The target is a DUF5678 domain-containing protein from Chloroflexota.

Target sequence: MVMQLAVNELTVAQLEHVAREKNTTPQRLAEQAIREFLRSEARRTMQREMNTFFQLHARLLEDYSGQYVAIHQGKLVDHDSDQLALYQRVDRRYRNTPVLIKQVLANPEEEYTFRSPTLEGAS

Starting binder sequence: MKKIKIFKILFLGKDGKLYSMVAYIDGNKIDIELYEVDKKGKEKFVKELVLENPTEEEIEAVKDIADMPYPRLNSEIMSLLLKQ

A model of the two together, with the target as the first chain:
């Protein structure tokens, strides 16, 4: 499952220059750059789904409080009070596709560890 | 003592169970805690993996988990990290 990519000669020259400065190979640098690009795209997609969750939150809280919801492409696509069942369905239906799964709680950002600086950091 | 949480994500294991992975950074260490999650969301500790002076690939794997929250991908990456 190895893909070979044709790369323009000017781009190769730039890769060789940067790779030399970083003490790596152009191949490793290119792979790392592609990997980082793919992470960035996934991060952007998940941020959009999270924004959808925030926009829908008041309604979700009315209808599905305490349940888990799945958001995909800006839409609520599934929900379940059983988190395992929801993950199993999403895994089967949306393989290798970003889907936000989040519990509907009164505080939409409940899963974050800290929201503001804490004095308890000294304890 | 001053652990900084990097991420918390859930993924579906190959055994069909739901897991929660919590990762912290503590200086030059990455501390990864694995929990089994029941259908009510209750978490049971399974194991801890500490990456002292993580390799470049270990760092990239942690970044993948943090930024590509695909249930199957995270399970595959976690299997790789647990191969010690």

All structures and binding outcomes here are computed predictions, not measurements.

## Round 1: P69F/Y70I

In a binder loop, P69 rests against target M46, and Y70 against target N96, T97 and P98. Does P69F/Y70I reduce binding?

Yes, predicted binding falls sharply, so the starting design remains the baseline. The variant cannot be placed reliably; perhaps the reshaped loop no longer fits.

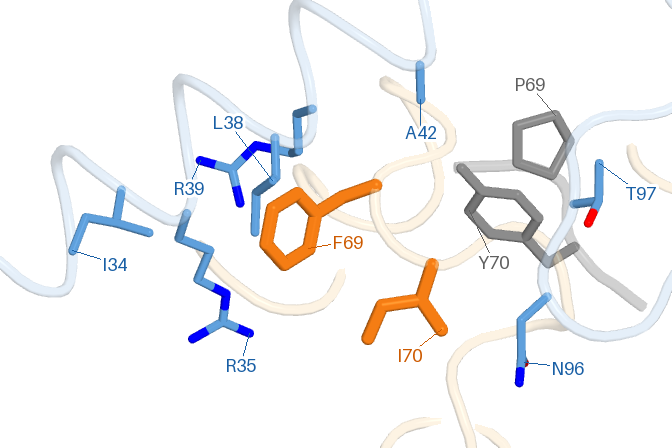
P69F/Y70I overlaid on the earlier pose near target R39, A42, N96 and T97, with old side chains gray, new ones orange and target residues blue. These views use one predicted model apiece and draw its polar contacts as dashes; the text counts only contacts that most of the models share.

## Round 2: I25K/G41N

Binder strand residue I25 has no stable target contact, while G41 grazes target Y68 and Q83. Does the I25K/G41N variant still hold on as well?

Yes, and it is predicted to hold better, becoming the baseline. The replaced positions' contacts are unchanged, but binder P71 gains target Y87 and binder L18 loses target L84, suggesting an indirect benefit.

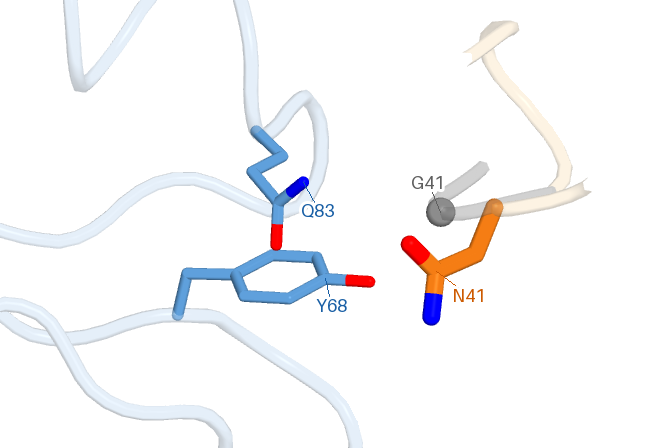
G41N beside target Y68 and Q83.

## Round 3: I6M/D64N/Y70D

Binder I6 brushes target R115, D64 in the first helix forms salt bridges with target R35 and R39, and Y70 lies against the target's N96–P98 loop. What does I6M/D64N/Y70D do to the interaction?

It greatly loosens the modelled interaction. The binder shifts: N64 meets R39 without a salt bridge, D70 only grazes N96, and M6 has no partner. Losing both charge pairing and aromatic packing probably contributes.

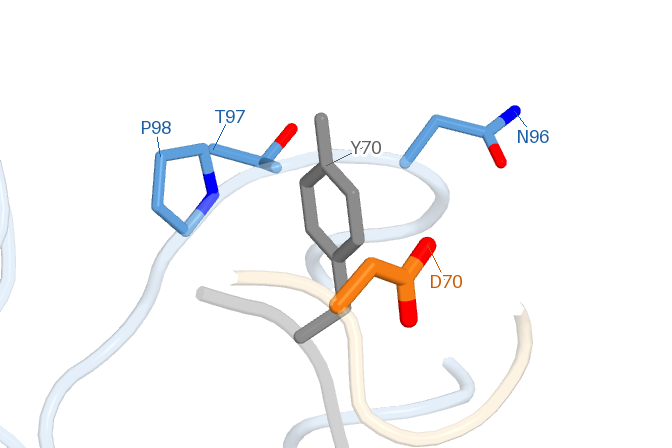
Y70D beside target N96, T97 and P98.

## Round 4: F7L/I59D

Neither F7, in the binder's first strand, nor I59, in its first helix, consistently touches the target. Does F7L/I59D reduce binding?

Yes, predicted binding drops. Neither new residue engages the target, yet binder P69 loses target A42, P98 and a backbone hydrogen bond to V99. Altered packing within the binder may displace that loop.

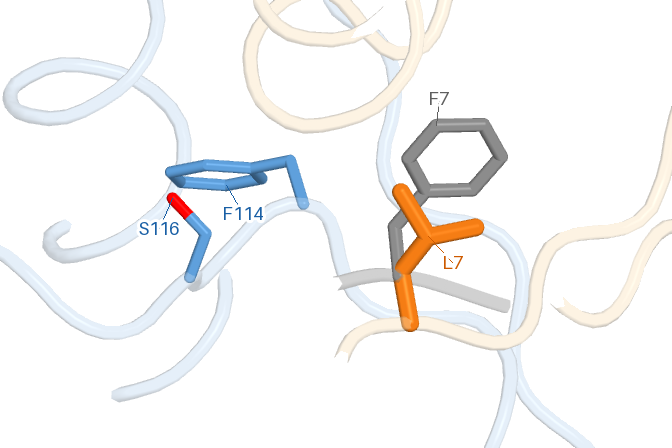
F7L near target F114 and S116.

## Round 5: K5Y/E56Y

Binder strand residue K5 has no regular partner, while helix residue E56 pairs with target R28. Does the K5Y/E56Y variant hold on as well as before?

No, it is predicted to hold less well. Y5 meets target F114 and Y56 meets target R28 and Q32, but this packing apparently cannot repay losing the salt bridge and binder P69's backbone bond.

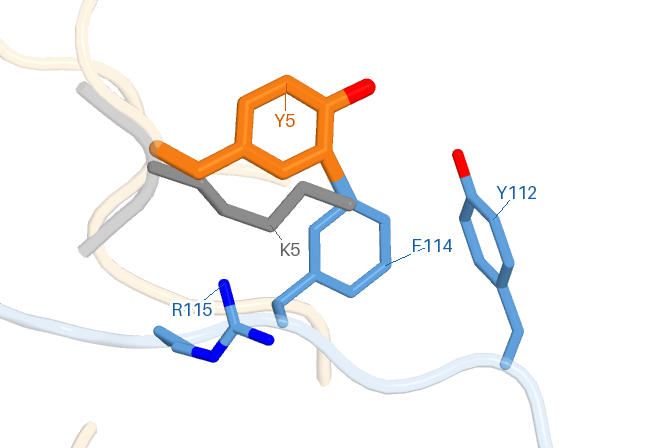
K5Y beside target Y112, F114 and R115.

## Round 6: E60D/D67I

On the binder's first helix, E60 forms a salt bridge with target R39, and D67 with target R43. What does E60D/D67I do to the interaction?

It loosens the predicted interaction severely, leaving no dependable arrangement. Shortening one acid and removing another plausibly spoils the match with these arginines.

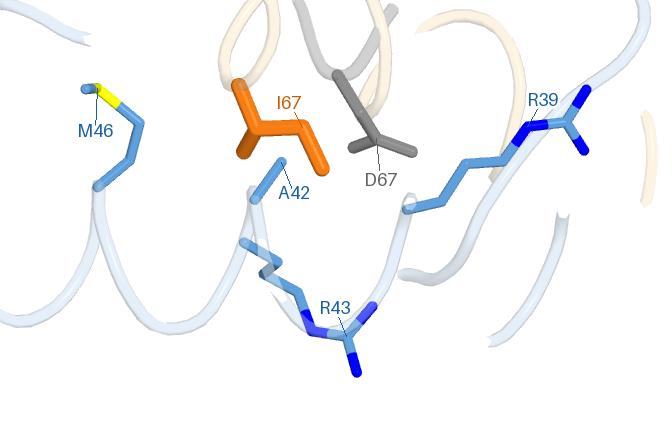
D67I with target R39, A42, R43 and M46.

## Round 7: L10K/K63L

Binder strand residue L10 leans on target Y87, and helix residue K63 touches target R39 despite their like charges. Does L10K/K63L reduce binding?

Yes, computed binding drops steeply. K10 hydrogen-bonds to target Q83, L63 loses contact, and the binder shifts so that its acids change arginine partners. That rearrangement may be the cost, though neither replacement can be blamed alone.

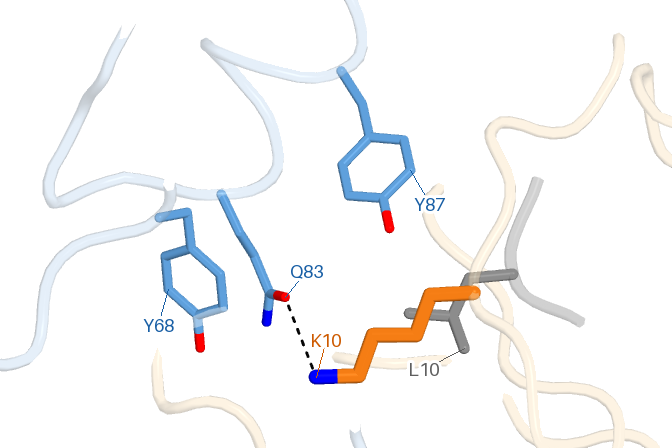
L10K beside target Y68, Q83 and Y87.

## Round 8: G16A/E56R/A66G

Binder G16 makes a backbone hydrogen bond to target Q88, E56 pairs with target R28, and A66 skims target S116. Does the G16A/E56R/A66G variant keep its hold?

No, its predicted hold is far weaker, and its placement is uncertain. One likely factor is repulsion between the new arginine and target R28.

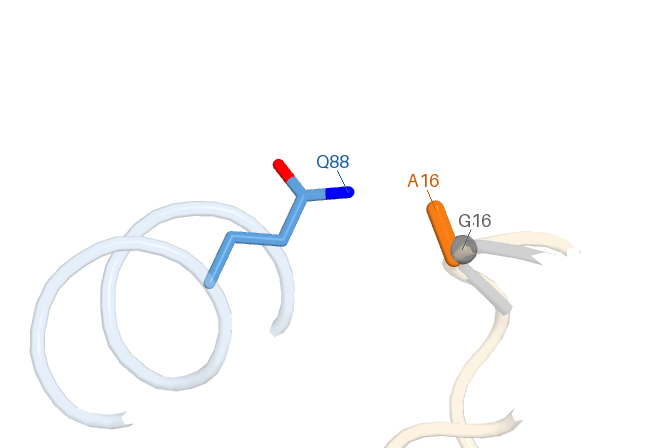
G16A near target Q88.

## Round 9: L18D/E60R

L18, in the binder's second strand, sits against target Q83 and Y87, while binder E60 pairs with target R39. What does L18D/E60R do to the interaction?

It greatly loosens the predicted interaction, and no trustworthy complex emerges. Placing charge at a packing site and turning an attraction into a repulsion could both hurt.

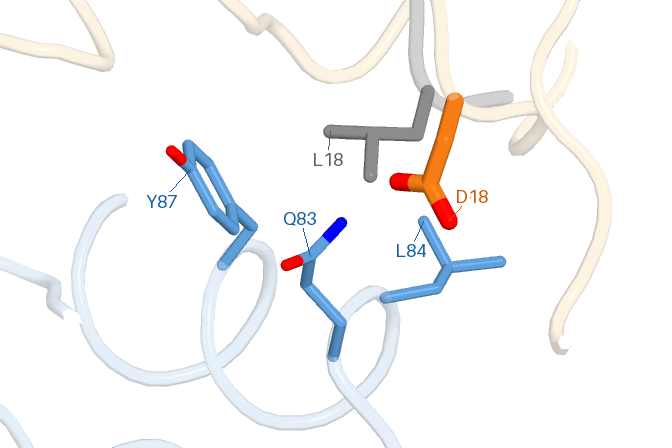
L18D overlaid on the earlier pose, with target Q83, L84 and Y87.

## Round 10: E57D/E60Q/Y70N

Binder E57 and E60 pair with target R35 and R39 respectively, and binder Y70 covers the target's N96–P98 loop. Does E57D/E60Q/Y70N reduce binding?

Yes, modelled binding is much weaker. The binder moves and none of the new residues keeps a stable contact, probably because helix and loop lose their grip together.

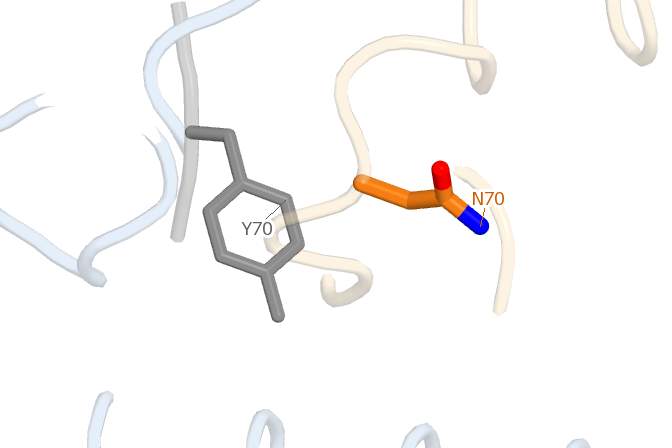
Y70N with the old binder overlaid on the new pose and no target residue close enough to draw.

## Round 11: K5E/P69L

Binder K5 lacks a stable partner, while P69 nestles against target A42, M46 and P98 and bonds backbone to backbone with V99. Does the K5E/P69L variant hold on as well?

No, it is predicted to hold far less well. E5 grazes target S116 and P117, while L69 moves to target L38 and R39, losing the backbone bond. Proline's rigidity may help align that bond.

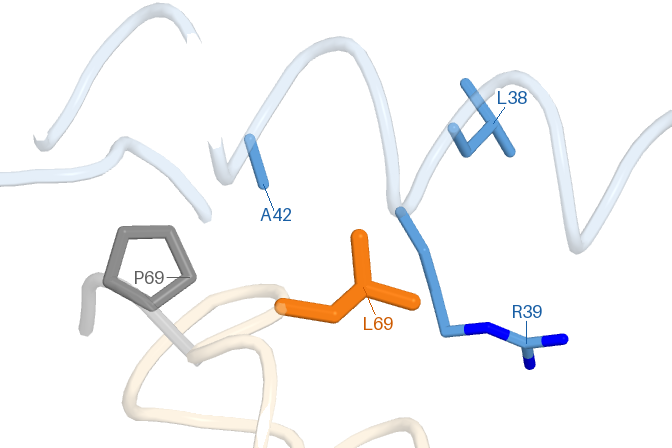
P69L near target L38, R39 and A42, with the old binder overlaid on the new pose.

## Round 12: L18K/E56M

Binder L18 contacts target Q83 and Y87, and binder E56 pairs with target R28. What does L18K/E56M do to the interaction?

It loosens the computed interaction drastically, with no reliable placement. As in round 9, charge at position 18 may be unwelcome, but again a salt bridge is removed too.

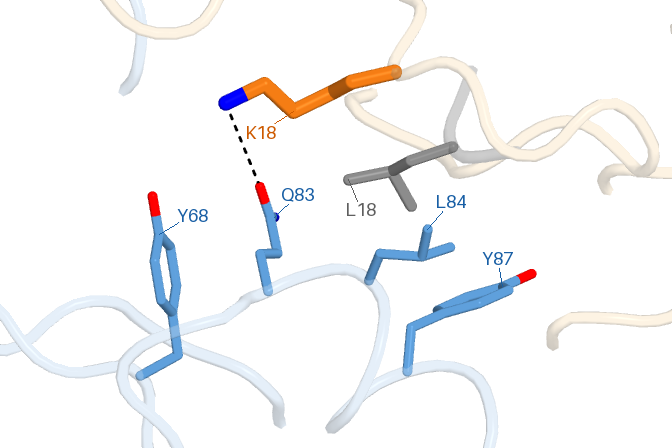
L18K with target Y68, Q83, L84 and Y87.

## Round 13: L10K/A23G/A61N

Binder L10 leans on target Y87, strand residue A23 has no stable contact, and helix residue A61 brushes target R35. Does L10K/A23G/A61N reduce binding?

No, it increases predicted binding, and this variant becomes the baseline. K10 hydrogen-bonds to target Q83 and pairs with target E111, N61 hydrogen-bonds to R35, and G23 stays uninvolved. Binder K8 gains a backbone bond with target F114, and binder E57 a salt bridge with target R28. These polar links probably help. L10K also appears in round 7, so its companions seem to matter.

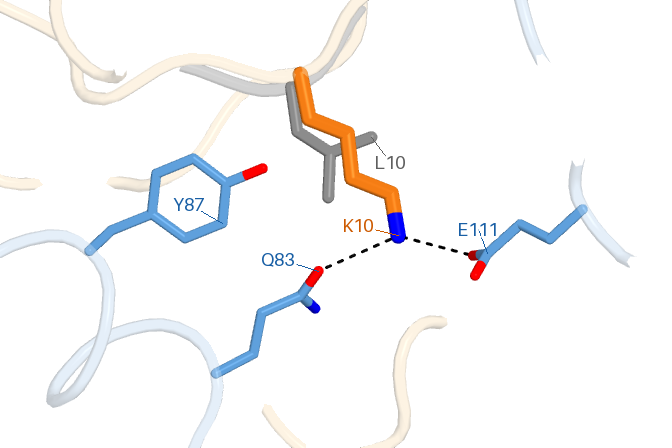
L10K beside target Q83, Y87 and E111.

## Round 14: G27W/D67Q/P71K

Binder loop residue G27 has no regular partner, D67 pairs with target R43, and loop residue P71 rests on target Y87, V90 and D91. Does the G27W/D67Q/P71K variant keep its hold?

No, its predicted hold weakens. W27 finds no partner, Q67 trades the salt bridge for a hydrogen bond, and K71 merely grazes target N96. Binder K8 and P69 lose their backbone bonds, suggesting the disturbance spreads.

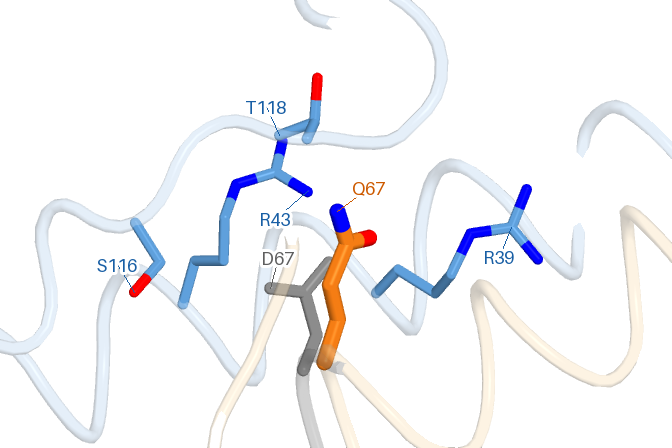
D67Q near target R39, R43, S116 and T118.

## Round 15: F7Y/E56D/D64A

Binder F7 skims target F114 and R115, E56 pairs with target R28, and D64 bridges target R35 and R39. What does F7Y/E56D/D64A do to the interaction?

It greatly loosens the modelled interaction. Y7 and D56 make no lasting contact, A64 only brushes R39, and binder N61 loses its hydrogen bond. The broken salt bridges are the likeliest cause.

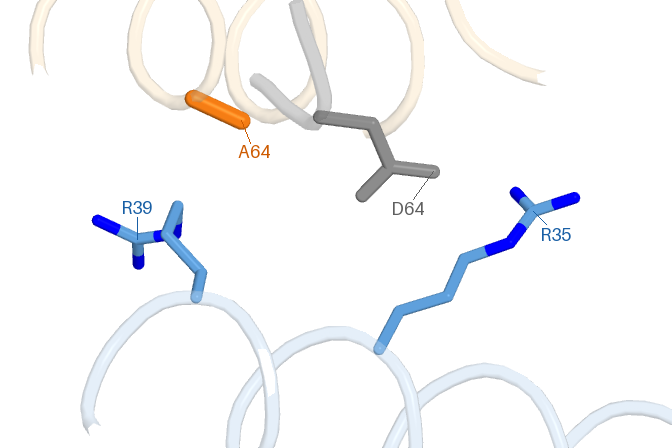
D64A beside target R35 and R39.

## Round 16: E57D/E76P

Binder E57 pairs with target R28 and R35, while E76, in the binder's second helix, has no stable contact. Does E57D/E76P reduce binding?

No, predicted binding stays about level, and the baseline is kept. D57 only grazes R28 and P76 remains uninvolved, but the backbones of binder A66 and M68 gain hydrogen bonds to target R115, possibly compensating.

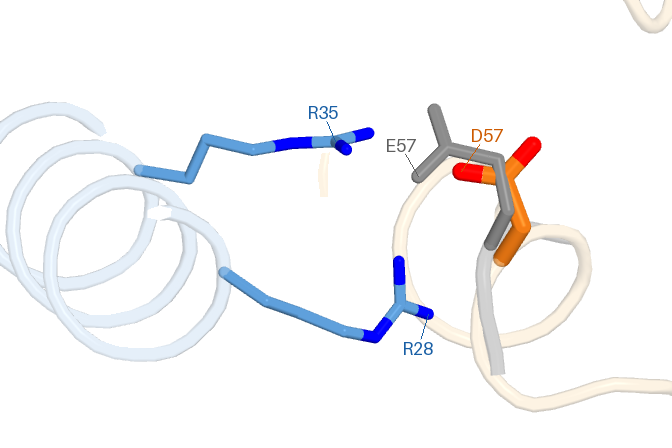
E57D beside target R28 and R35.

## Round 17: D64E/Y70F/R72I

Binder D64 bridges target R35 and R39, Y70 covers target N96–P98, and loop residue R72 pairs with target D91 near target R95. Does the D64E/Y70F/R72I variant hold on as well?

No, it is predicted to hold far less well. F70 preserves the packing, but E64 loses the R39 salt bridge and I72 touches D91 without pairing charges. Those losses, along with binder K8's and G16's backbone bonds, may explain the drop.

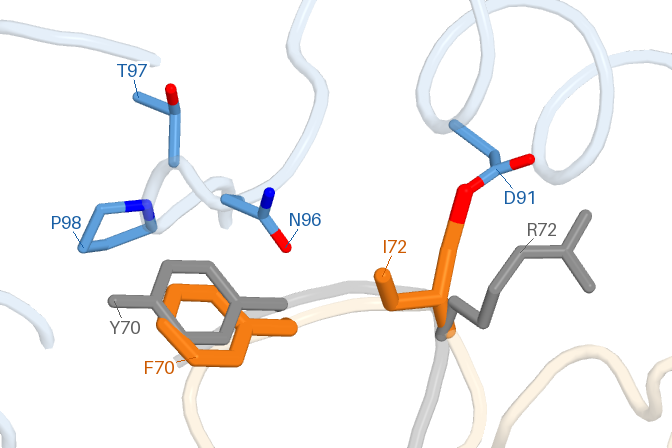
Y70F/R72I with target D91, N96, T97 and P98.

## Round 18: E60D/P69Y

Binder E60 pairs with target R39, while P69 fits against target A42, M46 and P98 and bonds to V99. What does E60D/P69Y do to the interaction?

It loosens the predicted interaction sharply. D60 switches to target R28 and R35, and Y69 keeps the packing without the backbone bond. Touching the same neighbours is apparently not enough.

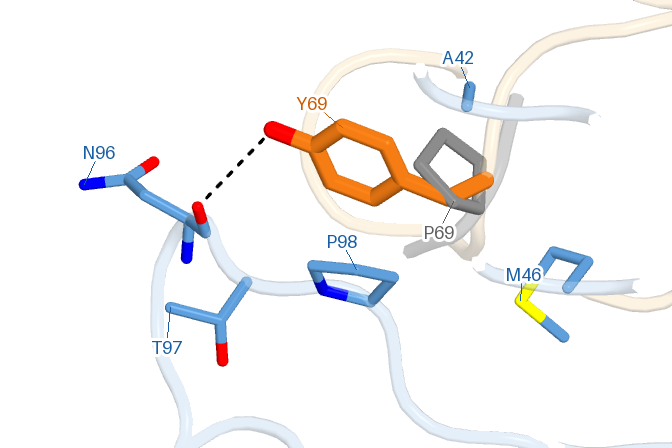
P69Y beside target A42, M46 and N96–P98.

## Round 19: I6F/I59F

Binder strand residue I6 lightly touches target F114, R115, S116 and L119, and binder I59 now rests on target S123. Does I6F/I59F reduce binding?

Yes, predicted binding declines. F6 settles against S116, F59 loses contact, and binder K8 and G16 lose their backbone bonds. The bulkier rings may nudge the strands out of position.

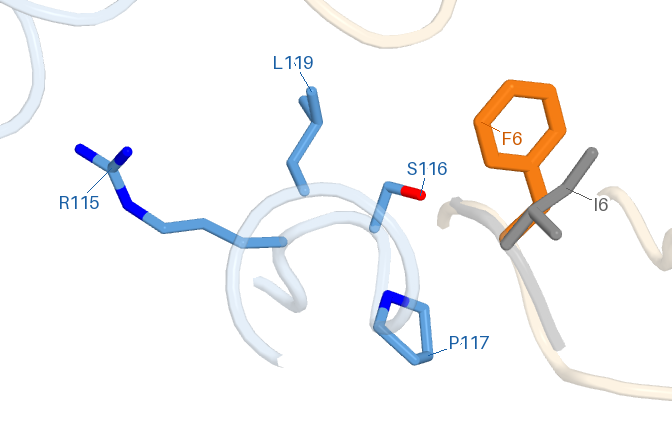
I6F near target R115, S116, P117 and L119.

## What the predictions favor

The best design comes from round 13. It carries L10K/A23G/I25K/G41N/A61N and is predicted to bind far better than the start.

Final binder sequence: MKKIKIFKIKFLGKDGKLYSMVGYKDGNKIDIELYEVDKKNKEKFVKELVLENPTEEEIENVKDIADMPYPRLNSEIMSLLLKQ

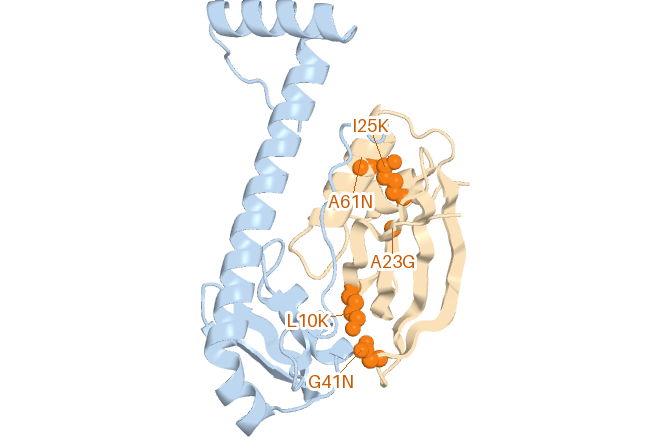
The final complex, with the target pale blue, the binder pale orange and side chains that differ from the start as orange spheres.

The predictions favor an acidic binder helix, with E56, E60, D64 and D67 facing target R28, R35, R39 and R43, supported by polar N61. Binder E57 tolerates shortening in one combination. The following loop appears to need rigid prolines at 69 and 71, an aromatic ring at 70, and positive R72 opposite target D91.

On the binder's strands, the favored pattern is hydrophobic L12 and L18 against the target's Q83–D91 helix, K10 and N41 making polar links to target Q83 and E111, and backbone bonds from K8 and G16 to target F114 and Q88.

Because replacements always come in groups, these individual roles are inferences. The predictions argue against removing, reversing or resizing the key acids, replacing the loop prolines, charging position 18, or assuming that hydrophobic residues with little target contact are free to change.